Interviewer: What is the target, and where is the site?

Designer: It is an ASCH domain-containing protein from Nocardiaceae, possibly just one domain of it. The site spans helices and loops toward the C-terminus. All structures and binding outcomes here are computed, not measured.

Interviewer: The target sequence is: MIFTDRVARGIASGKVTRVFRRWAAPRVRVGTKLHTKAGVVEIVSVDRVDTKDISDDDARAAGEQSLAALSATLRGTELDPVFRIEVRYTGPDERIELSDRADLSELEVGEISSALERLDRASRRGAWTTAVLVAVADNQGCRAAELATLLGREKESLKLDVRKLKNLGLTRSLDVGYEISSRGATYLRTIRSRSPA

The starting nanobody, numbered sequentially along its chain, is: QVQLQESGGGLVQPGGSLRLSCAASGSFGGFLLMGWYRQPPGKQREWVATITEDGGTNYADSVKGRFAISRDNAKNTVYLQMNDLKPEDTAVYYCNAVGLLGLSWGQGTQVTVSS

This is the structural model for those sequences.
């Protein structure tokens, strides 16, 4: 389970107390502690909910402007159940400094990798996710048209695909262009460290 | 650091064929995407073709049906087969690769199509 920097900061400030995920089955347990760039987050509860029962209070507790905005964050097929996950900030990691490159747990890296593999398998163009992420990281601030040329992509289709990476918290949109997020950069650093020289 | 070396350029008559090669060396970790670009005289560099790690191919409209991109993973090499060449295909052709460790460009190879 991974959080965007915005959500992680929201949890640390107390603004975000709920997270919603569409999964075939629960992927976290009550009491699980997740290490984020903002500190340690604990899973307080995991409840299966019907999407029709998600309230305006839920959207606010998730740090979203509206139910429509919250619904736009959900991944997976519409047939998969939605889980409402209560989260709590437990503070900085007193035993492990937040500056350590272990900010992404093995579970979190695995969840990112699984999401990227799903996107790649769904593509008629072939695997694209890691190549786009690397291109964004190496060309910070590059505009969509320039990035599309670099990747041999049609611009509008690339913008949609970059948005999918943004929805996973791996990229950010600037006023002009794109950048890799702190979470995206840590993910890349992690999978690079696992690559043979 | 990966280094890319293009080869196979040259002078050819209209309607002819050439095969370009781009060999990758150094610490690459495998390429995620490789592509061919070209810079015609007095014009900006333009995209020609790309091939993904799993073999997906994409082409610019101006070369579709005439050019074919392929790869040999054992040799870390990508190829561009150029058929039915036209004078407007005259350009310096560049190879580009996106690997896990970053992007790299080749030095370019000249293709001239002239009667």
């Amino acid at each position: 389970m991974i959080f965007t920097d915005r959500v992680a900061r929201g949890i640390a400030s107390g603004k975000v107390t709920r997270v919603f995920r569409r999964w075939a089955a629960p992927r976290v347990r009550v009491g699980t502690k997740l290490h984020t760039k903002a500190g340690v987050v604990e899973i307080v509860s995991v409840d299966r909910v019907d999407t029709k029962d998600i309230s305006d209070d839920d959207a606010r507790a998730a740090g979203e402007q509206s139910l429509a905005a919250l619904s736009a964050t959900l991944r997976g097929t519409e047939l998969d159940p939605v889980f409402r996950i209560e989260v709590r900030y437990t503070g900085p990691d007193e035993r492990i400094e937040l500056s350590d490159r272990a900010d992404l747990s093995e579970l979190e890296v695995g969840e990112i990798s699984s999401a990227l593999e799903r996107l790649d398998r769904a593509s008629r163009r072939g695997a694209w996710t890691t190549a786009v992420l690397v291109a964004v990281a190496d060309n910070q601030g590059c505009r969509a048209a320039e990035l599309a040329t670099l990747l041999g992509r049609e611009k509008e289709s690339l913008k949609l695909d970059v948005r999918k990476l943004k929805n996973l918290g791996l990229t950010r949109s600037l006023d002009v262009g794109y950048e890799i997020s702190s979470r995206g950069a840590t993910y890349l650093r992690t999978i690079r460290s696992r690559s043979p020289a | 650091q990966v280094q890319l070396q293009e080869s196979g350029g040259g002078l050819v008559q209209p309607g002819g064929s050439l095969r370009l090669s781009c060999a990758a060396s150094g610490s690459f970790g495998g390429f995620l995407l490789m592509g061919w670009y070209r810079q015609p005289p007095g014009k900006q560099r333009e995209w020609v073709a790309t091939i993904t790690e799993d073999g997906g191919t994409n082409y610019a409209d101006s070369v579709k049906g005439r050019f074919a991109i392929s790869r040999d993973n054992a040799k870390n090499t990508v190829y561009l087969q150029m058929n039915d060449l036209k004078p407007e295909d005259t350009a310096v052709y560049y190879c580009n690769a996106v690997g896990l460790l970053g992007l790299s460009w080749g030095q370019g190879t000249q293709v001239t199509v002239s009667s």

Its CDR1 residue Leu32 rests against target Thr130 and Ala131. How would affinity compare with p.Leu32Tyr?

Designer: Predicted affinity is much lower, and no reliable binding arrangement emerges. Tyrosine may be too bulky so close to the helix.

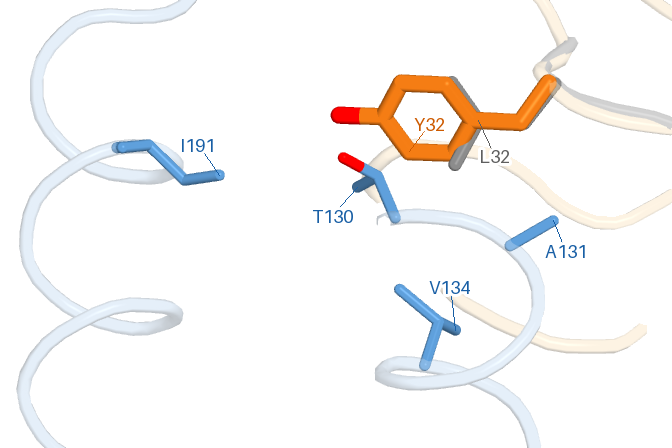
Binder mutation p.Leu32Tyr near target Thr130 and Ala131, with old side chains gray, new ones orange and target residues blue. Each close-up shows one of several predicted models, with close polar atoms joined by dashes; only those that persist from model to model count as bonds in the text.

Interviewer: In CDR3, Leu100 contacts target Ile191 and Arg192, and Leu103 contacts Asp138 and Leu150. Is p.Leu100Tyr + p.Leu103Ala worth keeping?

Designer: No, predicted binding declines sharply, leaving the complex uncertain. Crowding at 100 or lost hydrophobic surface at 103 could be responsible.

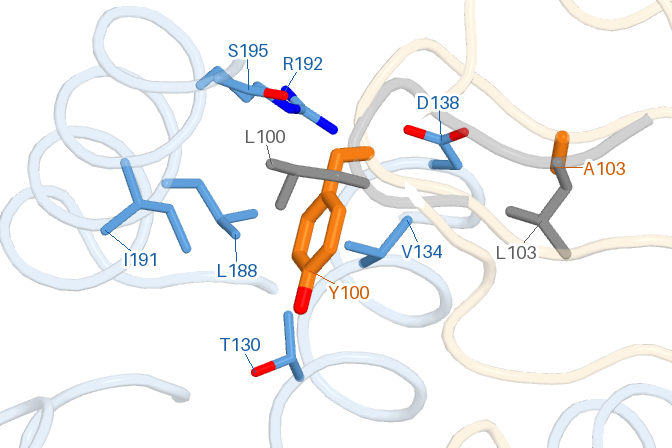
Mutations p.Leu100Tyr + p.Leu103Ala near target Asp138, Ile191 and Arg192.

Interviewer: My budget covers only improvements. Does p.Gly29Thr + p.Gly99Val + p.Leu100Phe + p.Gly102Val qualify?

Designer: Besides Leu100, that replaces Gly29, which has no lasting contact, and two glycines grazing target Val134. It doesn't qualify: predicted binding plunges, with no dependable placement. Losing glycines may prevent the loops from bending as needed.

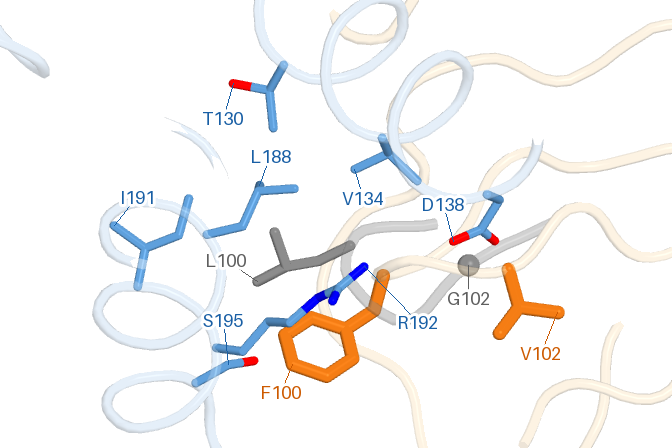
Mutations p.Leu100Phe + p.Gly102Val near target Val134, Ile191 and Arg192.

Interviewer: Binder Val98 lies against target Ala131 and Val134, and Leu101 against Arg192. Does p.Val98Ile + p.Leu101Phe impair binding?

Designer: No, it improves predicted binding and becomes the current lead. Ile98 concentrates on Val134, while Phe101 covers Arg192 and reaches Ala197. Binder Tyr37 gains packing against Thr149, though Asp54 loses a hydrogen bond to Ala127. The larger nonpolar side chains probably bury more surface.

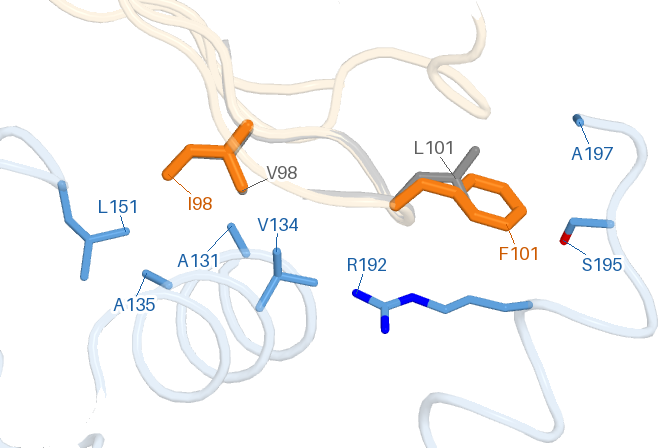
Mutations p.Val98Ile + p.Leu101Phe near target Val134, Arg192 and Ala197.

Interviewer: Thr50 in CDR2 brushes target Leu151 and Gly152. Would p.Thr50Met make a poorer binder?

Designer: Yes, a much poorer one in the prediction. Methionine brushes the same residues and Asp54 regains its hydrogen bond, so the contacts don't explain the drop.

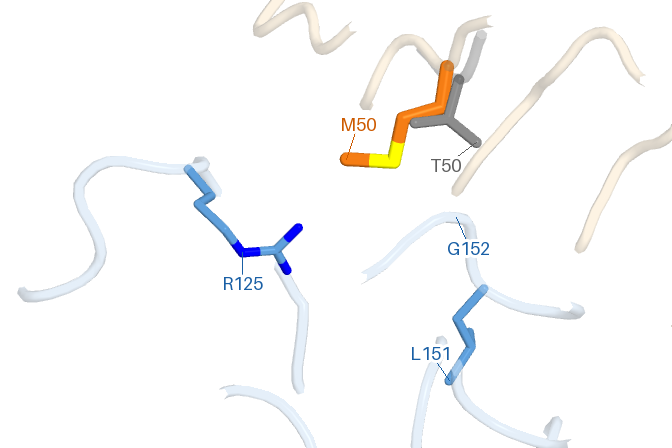
Mutation p.Thr50Met near target Leu151 and Gly152.

Interviewer: How would affinity compare with p.Asp54Glu + p.Thr57Ser + p.Gly99Ala + p.Phe101Trp?

Designer: Asp54 currently skims target Gly126 and Ala127, Thr57 has no regular partner, Gly99 grazes Val134, and Phe101 covers Arg192 and Ala197. Predicted affinity is roughly unchanged, so the current lead stays. Trp101 keeps Arg192 but loses Ala197, and the others remain peripheral. These modest substitutions seem tolerated together.

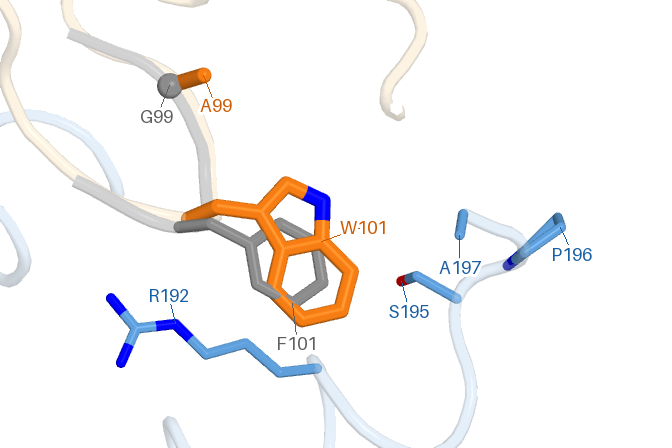
Mutations p.Gly99Ala + p.Phe101Trp near target Arg192 and Ala197.

Interviewer: Binder Ile98 sits on target Val134. Is p.Ile98Leu worth adopting?

Designer: Yes, predicted binding improves, making this the current lead. Leu98 shifts to Ala131. In CDR2, Thr50 and Asp54 gain hydrogen bonds to the backbones of Gly152 and Ala127, and Thr52 meets Gly126. Leu103 loses its hold on Asp138, and Tyr37 its packing against Leu150. Leucine's different branching may reseat the nanobody in CDR2's favor.

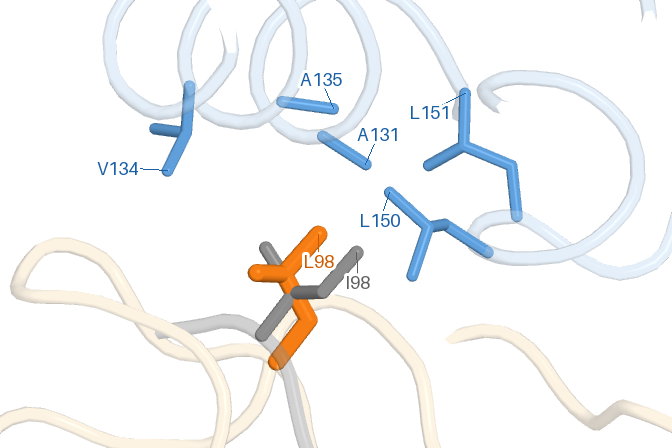
Mutation p.Ile98Leu near target Ala131 and Val134.

Interviewer: Phe101 still covers target Arg192 and Ala197. Does p.Phe101Leu earn a place in my budget?

Designer: It doesn't; predicted binding falls steeply. Leu101 keeps only Arg192, while binder Leu100 loses packing against that arginine and Thr50 against Gly152. A flat ring probably covers the arginine and the target's tail better.

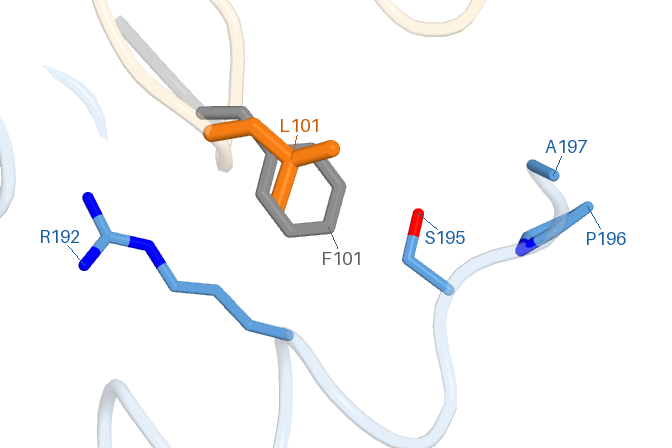
Mutation p.Phe101Leu near target Arg192 and Ala197.

Interviewer: Does p.Thr52Glu + p.Asp54Glu + p.Asn58Ser + p.Gly99Val impair binding?

Designer: Thr52 and Asp54 hold the target's Gly126–Ala127 loop, Asn58 brushes Arg125 and Gly152, and Gly99 grazes Val134. Predicted binding is badly impaired, with no trustworthy complex. Glu54 appeared earlier without overall harm, so the other mutations are likelier suspects.

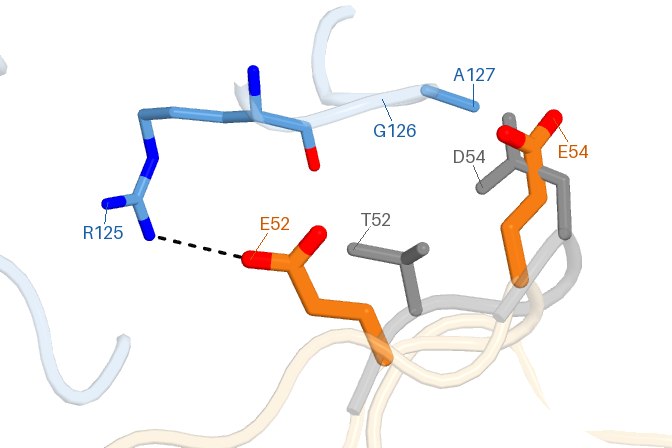
Mutations p.Thr52Glu + p.Asp54Glu near target Arg125, Gly126 and Ala127.

Interviewer: Leu32 and Leu100 retain their original target partners, including Thr130 and Ile191 respectively. Would p.Leu32Tyr + p.Leu100Ile make a poorer binder?

Designer: Yes, far poorer by prediction, with no settled placement. Tyr32 was damaging alone and could account for this, so we learn little about Ile100.

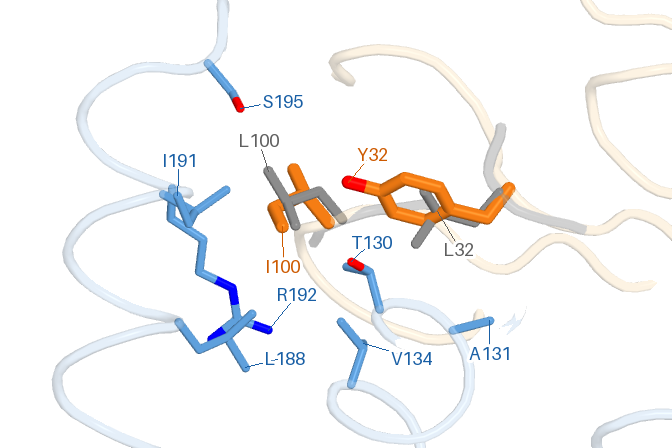
Mutations p.Leu32Tyr + p.Leu100Ile near target Thr130, Ala131 and Ile191.

Interviewer: How would affinity compare with p.Thr52Asn + p.Leu98Ile + p.Gly102Arg + p.Leu103Ile?

Designer: Beforehand, Thr52 meets target Gly126 and Leu98 meets Ala131, while Gly102 skims Val134 and Asp138, and Leu103 skims Leo150's neighborhood with only a light touch on Leu150. Predicted affinity is higher, and this becomes the current lead. Ile98 returns to Val134, Ile103 nestles against Val134, Ala135 and Asp138, and Arg102 merely brushes Asp138. Asn52 hydrogen-bonds to Arg125's backbone, Asn58 replaces Thr50 in bonding to Gly152, and Tyr37 again leans on Leu150. Fuller helix coverage and backbone bonding plausibly help, but no mutation can take sole credit.

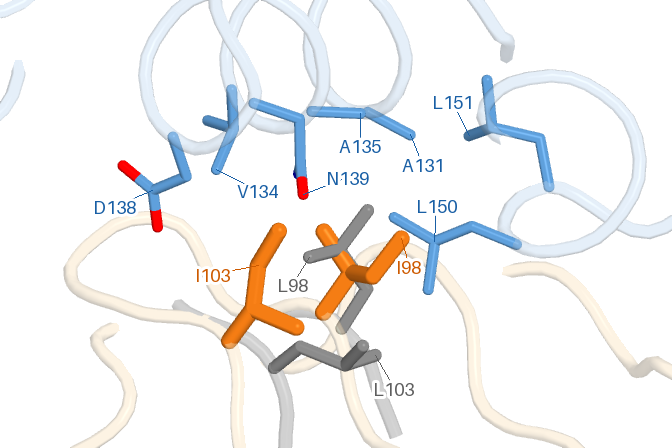
Mutations p.Leu98Ile + p.Leu103Ile near target Val134, Ala135 and Asp138.

Interviewer: Is p.Asn58Gln + p.Asn96Phe + p.Leu100Asp + p.Phe101Ile worth keeping?

Designer: Asn58 bonds to target Gly152, Asn96 grazes Leu150, Leu100 holds Ile191 and Arg192, and Phe101 now spans Arg192, Ser195, Pro196 and Ala197. Predicted binding declines drastically, and the arrangement is unresolved. Burying a charge at 100 and removing the ring at 101 could both hurt.

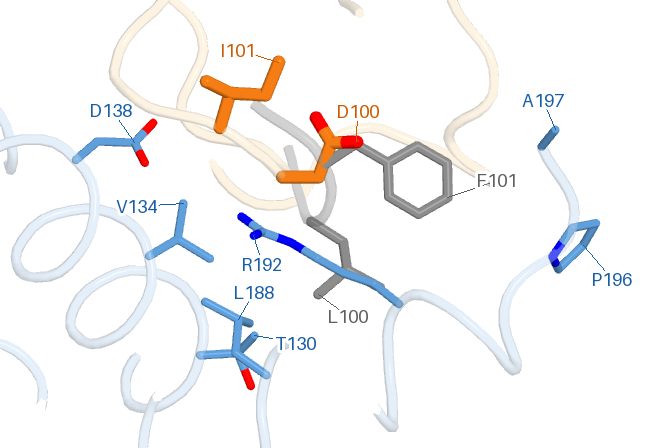
Mutations p.Leu100Asp + p.Phe101Ile near target Leu188, Arg192 and Pro196.

Interviewer: Does p.Leu33Trp + p.Glu53Val + p.Asp54Glu + p.Phe101Tyr qualify as an improvement?

Designer: Leu33 rests on target Leu151, Glu53 and Asp54 engage Ala127, and Phe101 covers the tail. It doesn't qualify; predicted binding drops heavily, without a credible complex. Tryptophan may overfill the space at Leu151, though the cause isn't isolated.

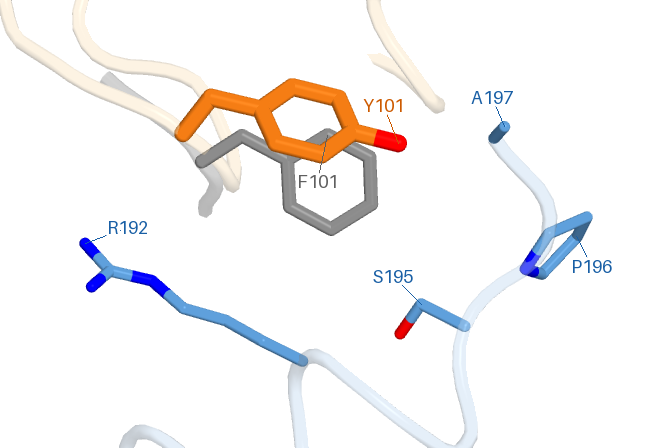
Mutation p.Phe101Tyr near target Arg192, Ser195, Pro196 and Ala197.

Interviewer: Binder Ile103 lies across target Val134, Ala135 and Asp138. Does p.Ile103Thr impair binding?

Designer: Yes, predicted binding is weaker. Thr103 hydrogen-bonds to Asp138 but gives up Val134 and Ala135, and binder Tyr37 loses its bond to Thr149. The new polar contacts apparently don't repay the lost hydrophobic packing.

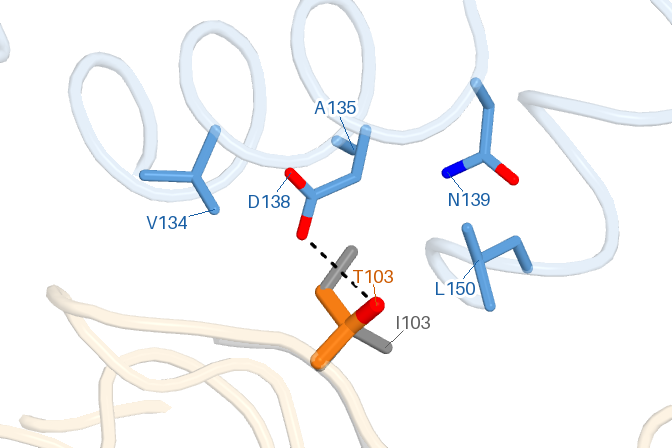
Mutation p.Ile103Thr near target Val134, Ala135 and Asp138.

Interviewer: Would p.Leu33Phe + p.Asn58Lys + p.Asn96Gln + p.Phe101Val make a poorer binder?

Designer: The original residues meet target Leu151, Gly152, Leo150's edge and the tail, respectively. The design is predicted to be far poorer, and its position is uncertain. Valine probably covers too little of the tail, though the other mutations may contribute.

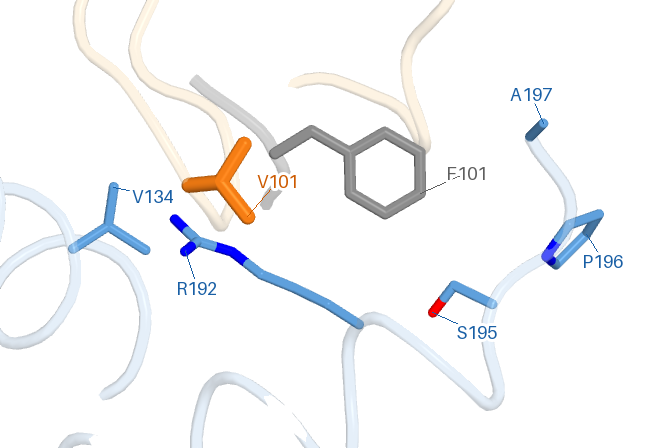
Mutation p.Phe101Val near target Arg192, Pro196 and Ala197.

Interviewer: The CDR1 leucines touch target Thr130, Ala131 and Leu151, while Glu53 and Asp54 engage Ala127. How would affinity compare with p.Leu32Glu + p.Leu33Glu + p.Glu53Ile + p.Asp54Ser?

Designer: Predicted affinity is far lower, with no convincing fit. Pressing two carboxylates against a largely nonpolar surface is probably costly.

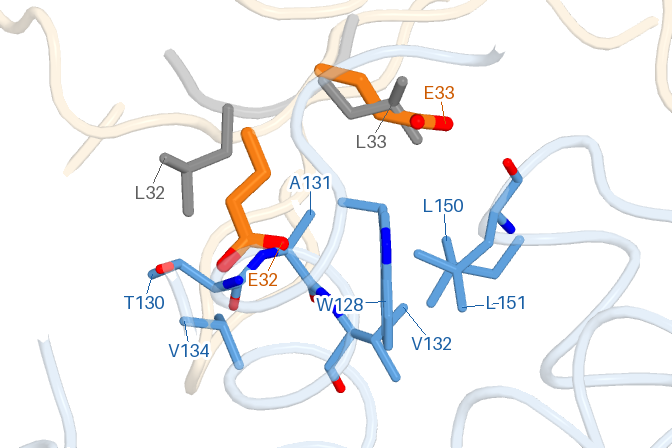
Mutations p.Leu32Glu + p.Leu33Glu near target Thr130, Ala131 and Leu151.

Interviewer: Is p.Leu33Asn + p.Asn96Phe + p.Phe101Tyr + p.Arg102Tyr worth adopting?

Designer: Leu33 and Phe101 press against target Leu151 and the tail, while Asn96 and Arg102 skim Leu150 and Asp138. Predicted binding declines greatly, and no clear complex emerges. A polar residue at 33 or added bulk in CDR3 might explain it.

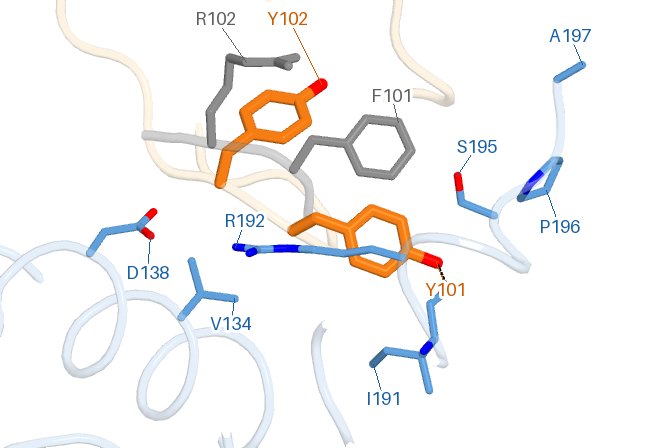
Mutations p.Phe101Tyr + p.Arg102Tyr near target Asp138, Arg192 and Pro196.

Interviewer: Gly99 grazes target Val134, and Leu100 holds Ile191 and Arg192. Does p.Gly99Asp + p.Leu100Ile merit my budget?

Designer: It doesn't; predicted binding goes far down. Asp99 still only grazes Val134, and Ile100 keeps Arg192 but loses Ile191. Binder Asn58, Phe101 and Ile103 lose contacts too, despite new ones from Ile103 to Asp138 and Trp105 to Leu150. The added charge or altered branching may unsettle CDR3.

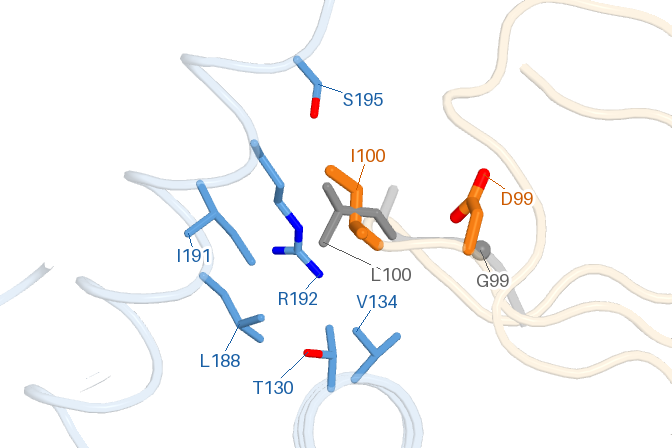
Mutations p.Gly99Asp + p.Leu100Ile near target Val134, Ile191 and Arg192.

Interviewer: Which design is best overall?

Designer: The current lead, carrying p.Thr52Asn + p.Val98Ile + p.Leu101Phe + p.Gly102Arg + p.Leu103Ile relative to the start. Its predicted binding is far better, and its interface is modelled with confidence.

Its sequence is: QVQLQESGGGLVQPGGSLRLSCAASGSFGGFLLMGWYRQPPGKQREWVATINEDGGTNYADSVKGRFAISRDNAKNTVYLQMNDLKPEDTAVYYCNAIGLFRISWGQGTQVTVSS

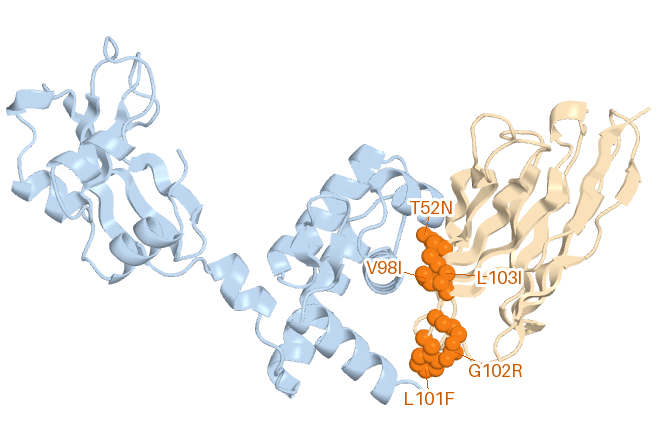
The final complex, with the target pale blue, the binder pale orange and side chains that differ from the start as orange spheres.

Interviewer: What does this target want from a binder?

Designer: The predictions favor well-fitted hydrophobic side chains: leucines at binder positions 32 and 33 against target Ala131 and Leu151, leucine or isoleucine at 98 and isoleucine at 103 along the Val134 helix, and leucine at 100 against Ile191. Position 101 prefers an aromatic ring, with phenylalanine best supported, over Arg192 and the tail. Around these, binder Tyr37, Asn52, Asp54 and Asn58 hydrogen-bond to the target's backbone.

The predictions argue against tyrosine at 32, methionine at 50, leucine at 101 and threonine at 103. With less certainty, because the mutations come in groups, they also discourage charges on the hydrophobic contacts, replacing Leu33 or Leu100, and anything larger than alanine at 99.